Minibinder mutations at the surface of a DUF1127 protein

Target, a DUF1127 domain-containing protein from Paracoccaceae: MAYISSHRTNGNVADLLAKVVATVKDALHRRTVYTRTLRELQSLNDRELNDLGMSRASLRHIAHEAAYGL

Starting minibinder, 75 residues: SSEEDRAMVVSRLRSLAAVREELEAEAAEAAGGGEEEEEAKEVVEEEMHPFFRRQMRELAEEMRARRALEELLQQ

Modelled complex:
Amino acid sequence: MAYISSHRTNGNVADLLAKVVATVKDALHRRTVYTRTLRELQSLNDRELNDLGMSRASLRHIAHEAAYGL
Amino acid sequence: SSEEDRAMVVSRLRSLAAVREELEAEAAEAAGGGEEEEEAKEVVEEEMHPFFRRQMRELAEEMRARRALEELLQQ
């Protein structure tokens, strides 16, 4: 009885910790994707951007959408 | 439309990010960690740059082809 209760309590704490760690990792990953995507877009010349219908003013918005969704 | 164009670009960018992540994961597994992992990531970066530019050129061609088809269908 005590083992099962303690196990469930410990499992809930371990599960919560795992979820927090995963959330932090995902947030850091999304930030990395954004930064990387923006840098790649900024490396394109004006002709390449024009061919895609993009302006340099719009690149942050586009990179943000690609990394975070809406 | 410009919304359609933006959606195409965003979709391709998300796909390219996924490709890079997979390449980095495979390279890290092969490298075994440490300095070798960092060297493998540098190789991935060097290969991804020309791949990204090629993908952007292909995307621009796809967008142009779609617009040309739309114009023909309006005649």
């Amino acid at each position: 009885m005590a083992y099962i209760s303690s196990h469930r309590t410990n499992g809930n704490v371990a599960d919560l910790l795992a979820k927090v760690v995963a959330t932090v990792k995902d947030a850091l990953h999304r930030r990395t994707v954004y930064t990387r995507t923006l840098r790649e877009l900024q490396s394109l010349n004006d002709r390449e951007l024009n061919d895609l219908g993009m302006s340099r003013a719009s690149l942050r918005h586009i990179a943000h959408e690609a990394a975070y969704g809406l | 439309s410009s919304e359609e164009d933006r959606a195409m670009v965003v979709s391709r960018l998300r796909s390219l990010a996924a490709v890079r992540e997979e390449l980095e994961a495979e390279a890290a597994e092969a490298a075994g960690g440490g300095e070798e992992e960092e060297e493998a990531k540098e190789v991935v970066e060097e290969e991804m740059h020309p791949f990204f530019r090629r993908q952007m050129r292909e995307l621009a061609e796809e967008m142009r082809a779609r617009r040309a088809l739309e114009e023909l269908l309006q005649q």

The site is mostly helical. The target offers a largely nonpolar surface, including Thr37, Leu41, Leu44, Leu52, Met54 and Ala66, along with polar groups from His29, Arg36, Glu40, Glu48, Asp51 and Glu65. The binder meets it with two helices.

All structures and binding outcomes here are computed predictions, with no experiments behind them. Mutations are always in the binder, and each mutant is compared with the working design, the best sequence up to that point.

1. With p.Glu21Leu + p.Phe52His, the binder is far less likely to bind, by the model. Leu21 in helix 1 still touches target His29 but cannot make the glutamate's hydrogen bond. In helix 2, Phe52 lies against target Glu40, Leu41 and Leu44, whereas the smaller, more polar histidine reaches only Glu40. Either loss could matter, and new contacts elsewhere, such as binder Ala17 with target Val33, do not compensate.

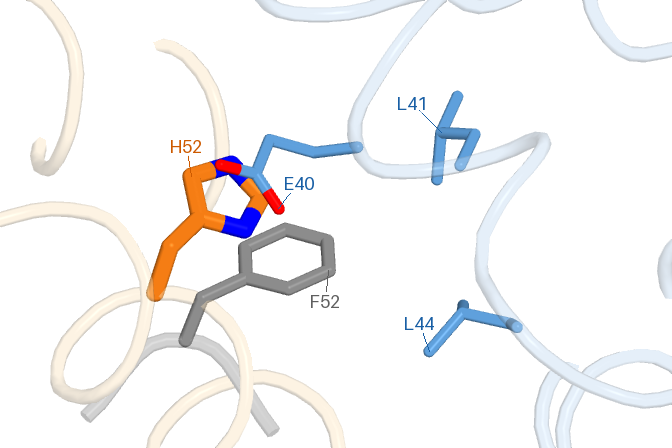
p.Phe52His beside target Glu40, Leu41 and Leu44, with the old side chain gray, the new one orange and target residues blue. The close-ups each come from a single predicted structure, whose polar contacts are dashed; some don't hold up in repeat predictions, and the text doesn't count them.

2. The model finds p.Arg20Tyr + p.Arg53Tyr less likely to bind. The arginines form salt bridges with target Glu40 and Glu48, respectively, which neutral tyrosines cannot do. Tyr20 stays against target Arg36, while Tyr53 touches target Leu44 and hydrogen-bonds to Glu48. Lost charge pairing is a plausible cost, though binder Met56 also leaves target Leu44.

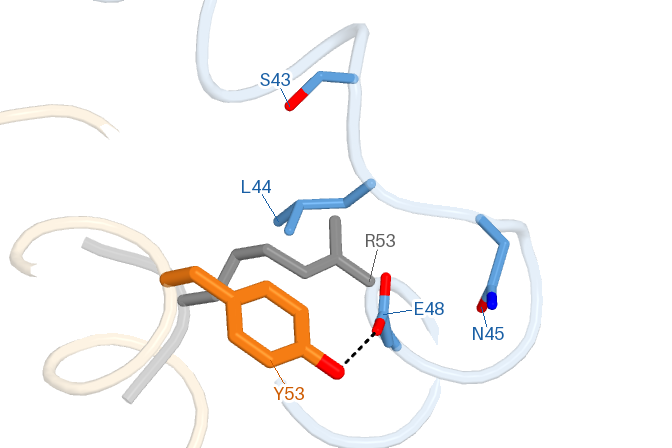
p.Arg53Tyr with target Ser43, Leu44, Asn45 and Glu48.

3. On its own, p.Leu59Phe makes binding far less likely in the model. Leu59 in helix 2 rests against target Leu52; with phenylalanine there, the binder cannot be placed reliably. This leucine pairing may leave too little room for a rigid aromatic ring.

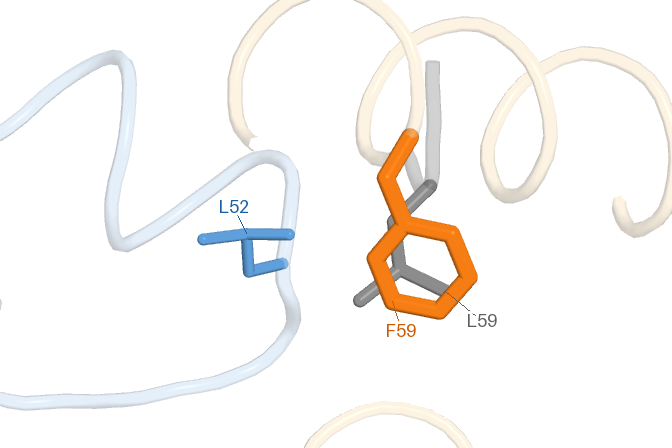
p.Leu59Phe next to target Leu52.

4. The p.Glu47Val + p.Leu72Ala mutant is predicted to be less likely to bind. Neither helix 2 position holds a lasting contact with the target, before or after, so contacts do not explain the result. Valine's poor fit to helices suggests a possible effect on the binder's own fold.

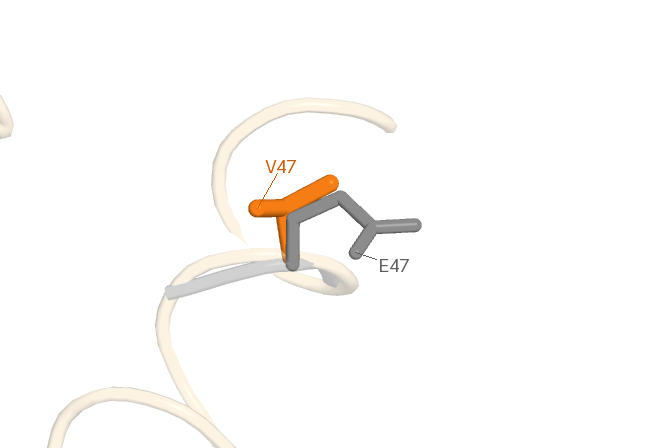
p.Glu47Val, with no target residue near enough to draw.

5. For p.Val9Ala + p.Leu59Trp, modelled binding is far less likely. Val9 and Leu59 originally touch target Met54 and Leu52, respectively, and the mutant has no dependable bound arrangement. Tryptophan may crowd position 59 as phenylalanine seems to, but its effect cannot be separated from that of shortening Val9.

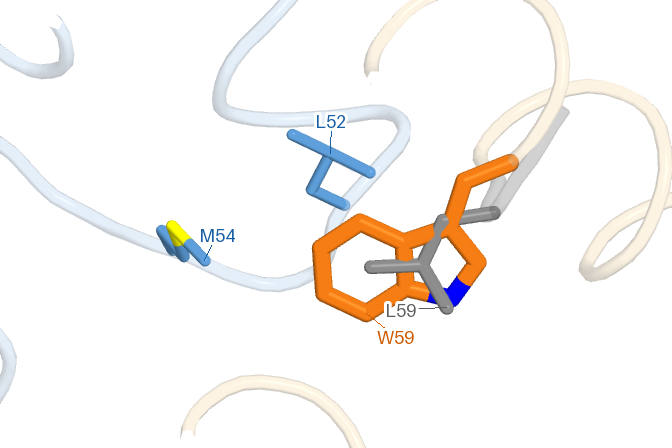
p.Leu59Trp with target Leu52 and Met54.

6. With p.Glu45Asp + p.Met63Ile, the binder is more likely to bind, by the model. Ile63 keeps methionine's contact with target Leu52, and its branched, less flexible side chain may sit there more favorably. Asp45 comes near the like-charged target Glu40, where Glu45 has no stable contact, which is not an obvious benefit. Neither mutation is tested alone, and both enter the working design.

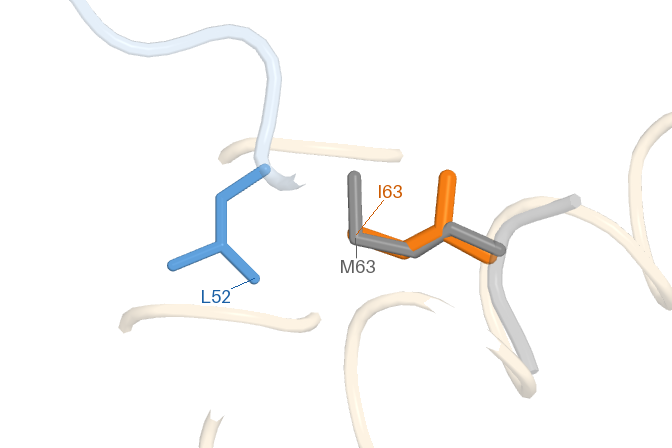
p.Met63Ile next to target Leu52.

7. The model makes p.Leu13Ser + p.Ala60Val far less likely to bind. Leu13 in helix 1 nestles among target Thr37, Leu41 and Ala66, which the small, polar serine hardly reaches. Val60 keeps alanine's contact with target Asp51 and adds Leu52. The lost nonpolar packing at position 13 is a likely cause, although the valine may contribute.

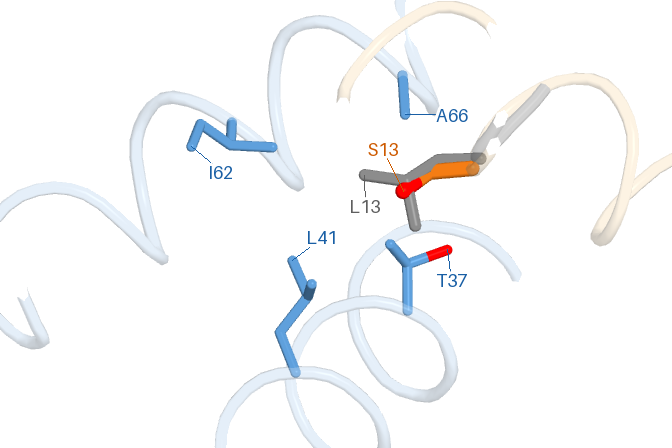
p.Leu13Ser among target Thr37, Leu41, Ile62 and Ala66.

8. Predicted binding is far less likely after p.Arg14Leu + p.Leu59Phe. Leu14 touches target Ala66, as the arginine does. Phe59 only grazes target Leu52 despite being larger than leucine, and binder Met56 loses target Leu44. Together with mutant 3, this suggests that the ring has the wrong shape for this spot.

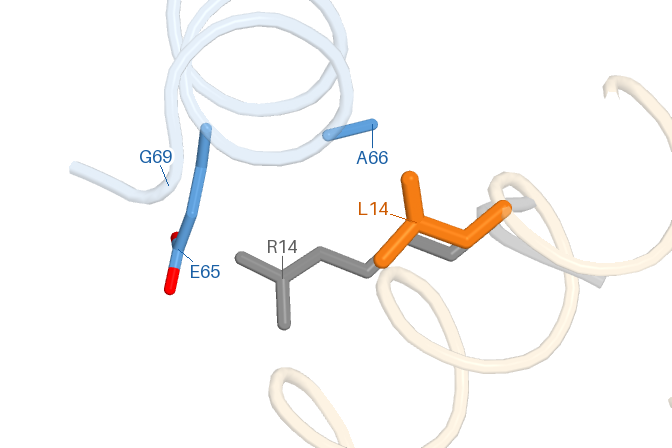
p.Arg14Leu near target Glu65, Ala66 and Gly69.

9. The p.Phe52Lys + p.Ala60Lys mutant is far less likely to bind, by the model. Its placement on the target is uncertain, so new contacts cannot be read. Lysines might seem suited to target Glu40 and Asp51, which Phe52 and Ala60 respectively touch. However, Phe52 also covers target Leu41 and Leu44, where a charged side chain is probably a poor substitute.

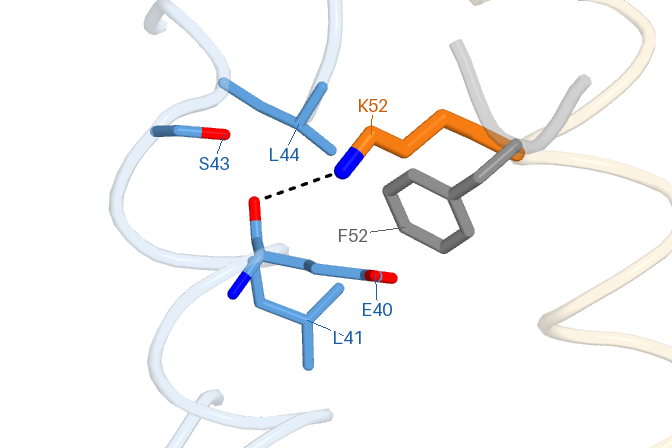
p.Phe52Lys with target Glu40, Leu41, Ser43 and Leu44.

10. Combining p.Leu13Ser + p.Glu21Leu leaves the binder far less likely to bind in the model. No trustworthy complex emerges. The mutations remove the leucine that fits among target Thr37, Leu41 and Ala66, and the carboxylate that hydrogen-bonds to target His29. Each also appears in an earlier unfavorable pair, but neither is isolated.

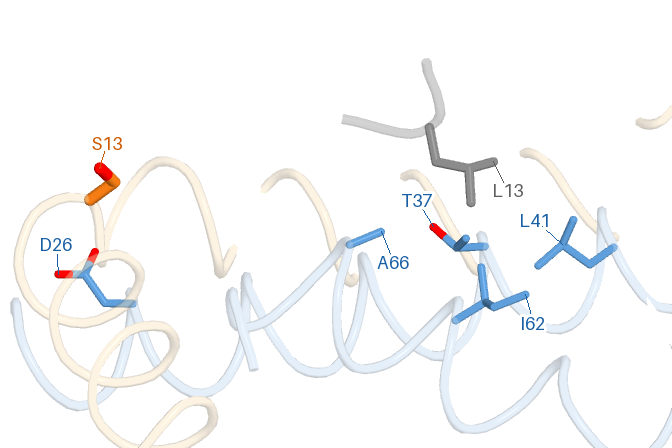
p.Leu13Ser laid onto the earlier design's pose, with target Asp26, Thr37, Leu41, Ile62 and Ala66.

11. On its own, p.Arg14Gln makes binding more likely in the model. Both side chains rest against target Ala66, so the contacts give no clear reason. Arginine's initial hydrogen bond to that residue's backbone is already absent, and a shorter, neutral side chain may provide the remaining contact at less cost. Gln14 joins the working design.

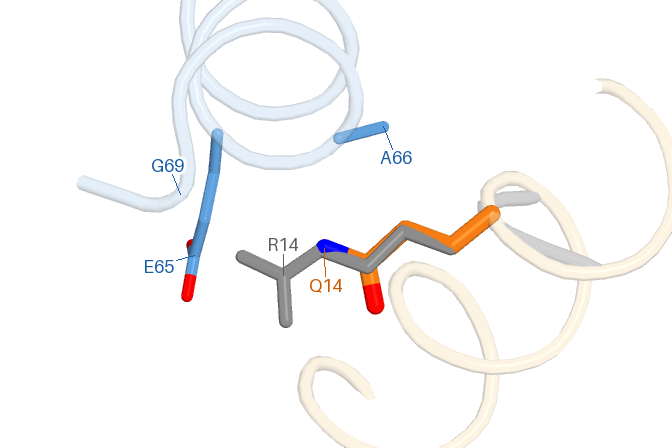
p.Arg14Gln near target Glu65, Ala66 and Gly69.

12. The model finds p.Arg6Leu + p.Leu13Tyr far less likely to bind. In the working design, Arg6 touches target His61 and Leu13 sits among target Thr37, Leu41 and Ala66; the mutant cannot be positioned with confidence. Tyrosine may be too bulky for the leucine's space, though the change at position 6 could share responsibility.

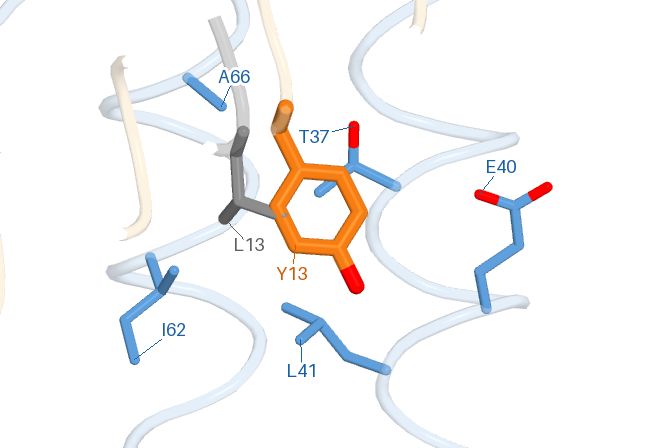
p.Leu13Tyr among target Thr37, Glu40, Leu41, Ile62 and Ala66.

13. The charge reversal p.Glu42Arg is less likely to bind, by the model. Neither residue at this helix 2 position stays in contact with the target. Binder His49 gains a hydrogen bond to target Glu40, which leaves the decline unexplained.

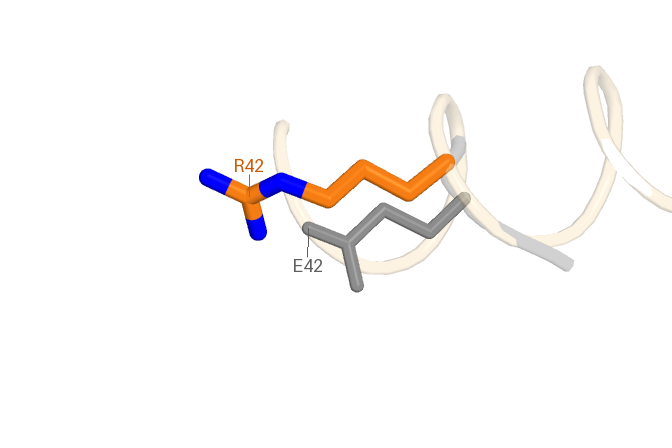
p.Glu42Arg, with no target residue within drawing distance.

14. With p.Arg6Ser + p.Phe52Lys, computed binding is far less likely. The side chains that meet target His61 and the target's Glu40, Leu41 and Leu44 patch are both replaced, and no reliable binding geometry results. Sharing Lys52 with mutant 9, this mutant again points toward loss of the phenyl ring, without isolating it.

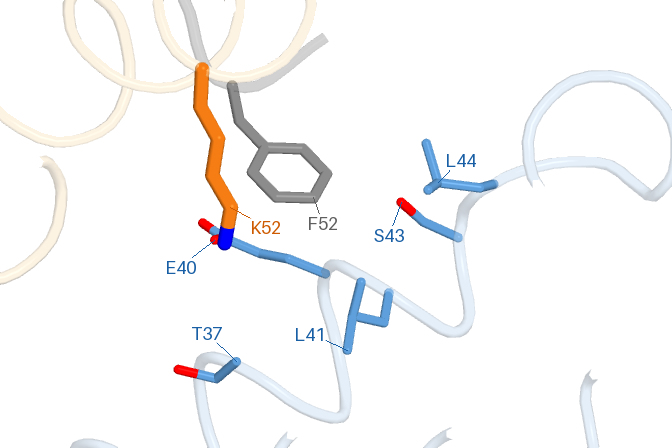
p.Phe52Lys laid onto the earlier design's pose, with target Thr37, Glu40, Leu41, Ser43 and Leu44.

15. The p.Arg6Gln + p.Glu21Asp mutant is predicted to be more likely to bind. Position 6 shifts its contact from target His61 to Ile62. Asp21 keeps the hydrogen bond to target His29 without glutamate's additional packing, suggesting that a shorter acid is enough. Either helix 1 mutation could supply the gain, and the working design takes both.

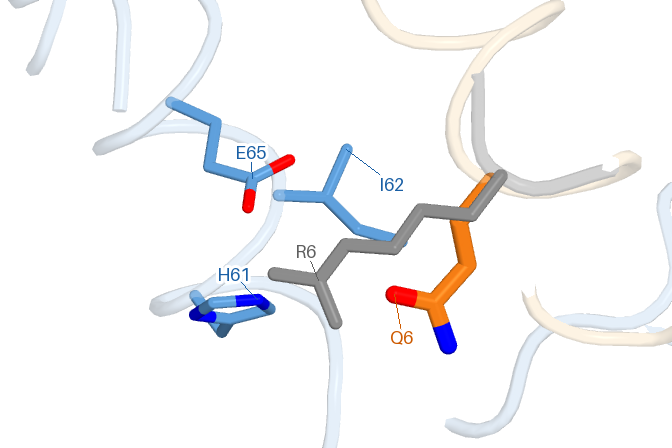
p.Arg6Gln near target His61, Ile62 and Glu65.

16. After p.Ile63Tyr, the binder is less likely to bind, by the model. Tyrosine touches target Leu52 just as isoleucine does, so no lost contact accounts for this. Isoleucine's compact aliphatic shape may suit that leucine better than a large ring bearing a hydroxyl.

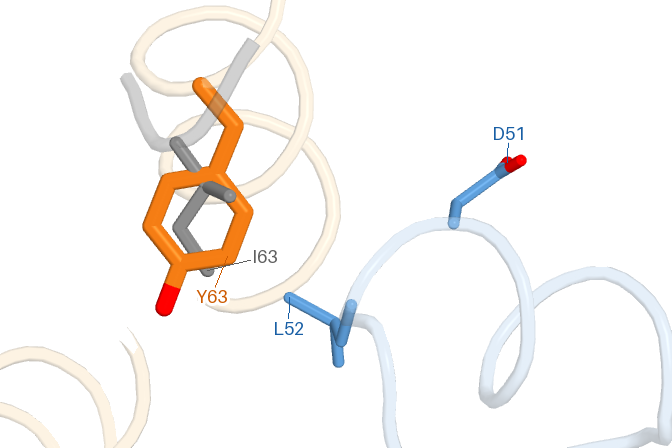
p.Ile63Tyr beside target Asp51 and Leu52.

17. The model finds p.Ala60Gln about as likely to bind as the working design. Glutamine preserves the contact with target Asp51 and adds a hydrogen bond to it. The cost of ordering a flexible side chain and displacing water may cancel that gain. Ala60 stays.

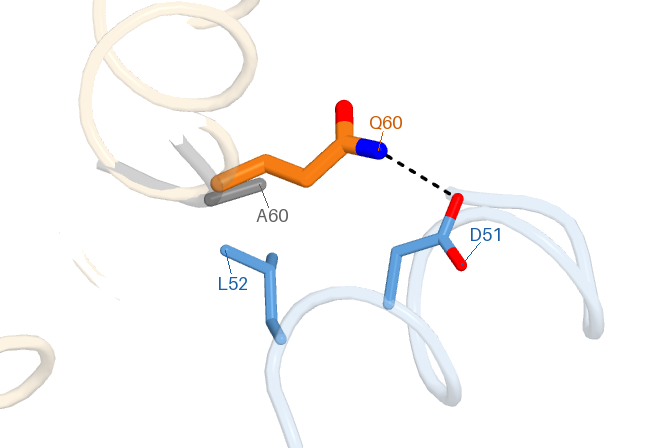
p.Ala60Gln beside target Asp51 and Leu52.

The best design overall is mutant 15, which carries p.Arg6Gln + p.Arg14Gln + p.Glu21Asp + p.Glu45Asp + p.Met63Ile. By the model, it is far more likely to bind than the starting design, and its interface is confidently predicted.

Final sequence: SSEEDQAMVVSRLQSLAAVRDELEAEAAEAAGGGEEEEEAKEVVDEEMHPFFRRQMRELAEEIRARRALEELLQQ

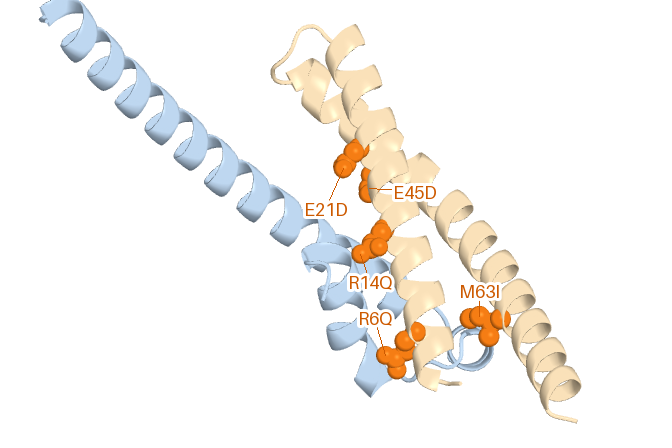
The whole final complex, with the target pale blue, the binder pale orange and side chains that differ from the start as orange spheres.

Against this target, the predictions favor a closely fitted nonpolar center. They support binder Leu13 against target Thr37, Leu41 and Ala66, and binder Phe52 over target Leu41 and Leu44, although both positions are tested only in double mutants. Around target Leu52, they favor aliphatic side chains, Leu59 and Ile63, alongside the binder's unchanged Met56. Binder Val9 covers target Met54.

Around that center, the favored design is polar: Gln6 and Gln14 touch target Ile62 and Ala66, Asp21 and His49 hydrogen-bond to target His29 and Glu40, and Glu24 and Arg53 form salt bridges with target Arg36 and Glu48. Binder position 60 accepts alanine or glutamine. The predictions argue against aromatic rings at binder positions 59 and 63 and, from paired mutations, against serine or tyrosine at 13, histidine or lysine at 52, leucine at 21, and tyrosines replacing Arg20 and Arg53. Positions without target contacts also need care, since mutating them can make predicted binding less likely.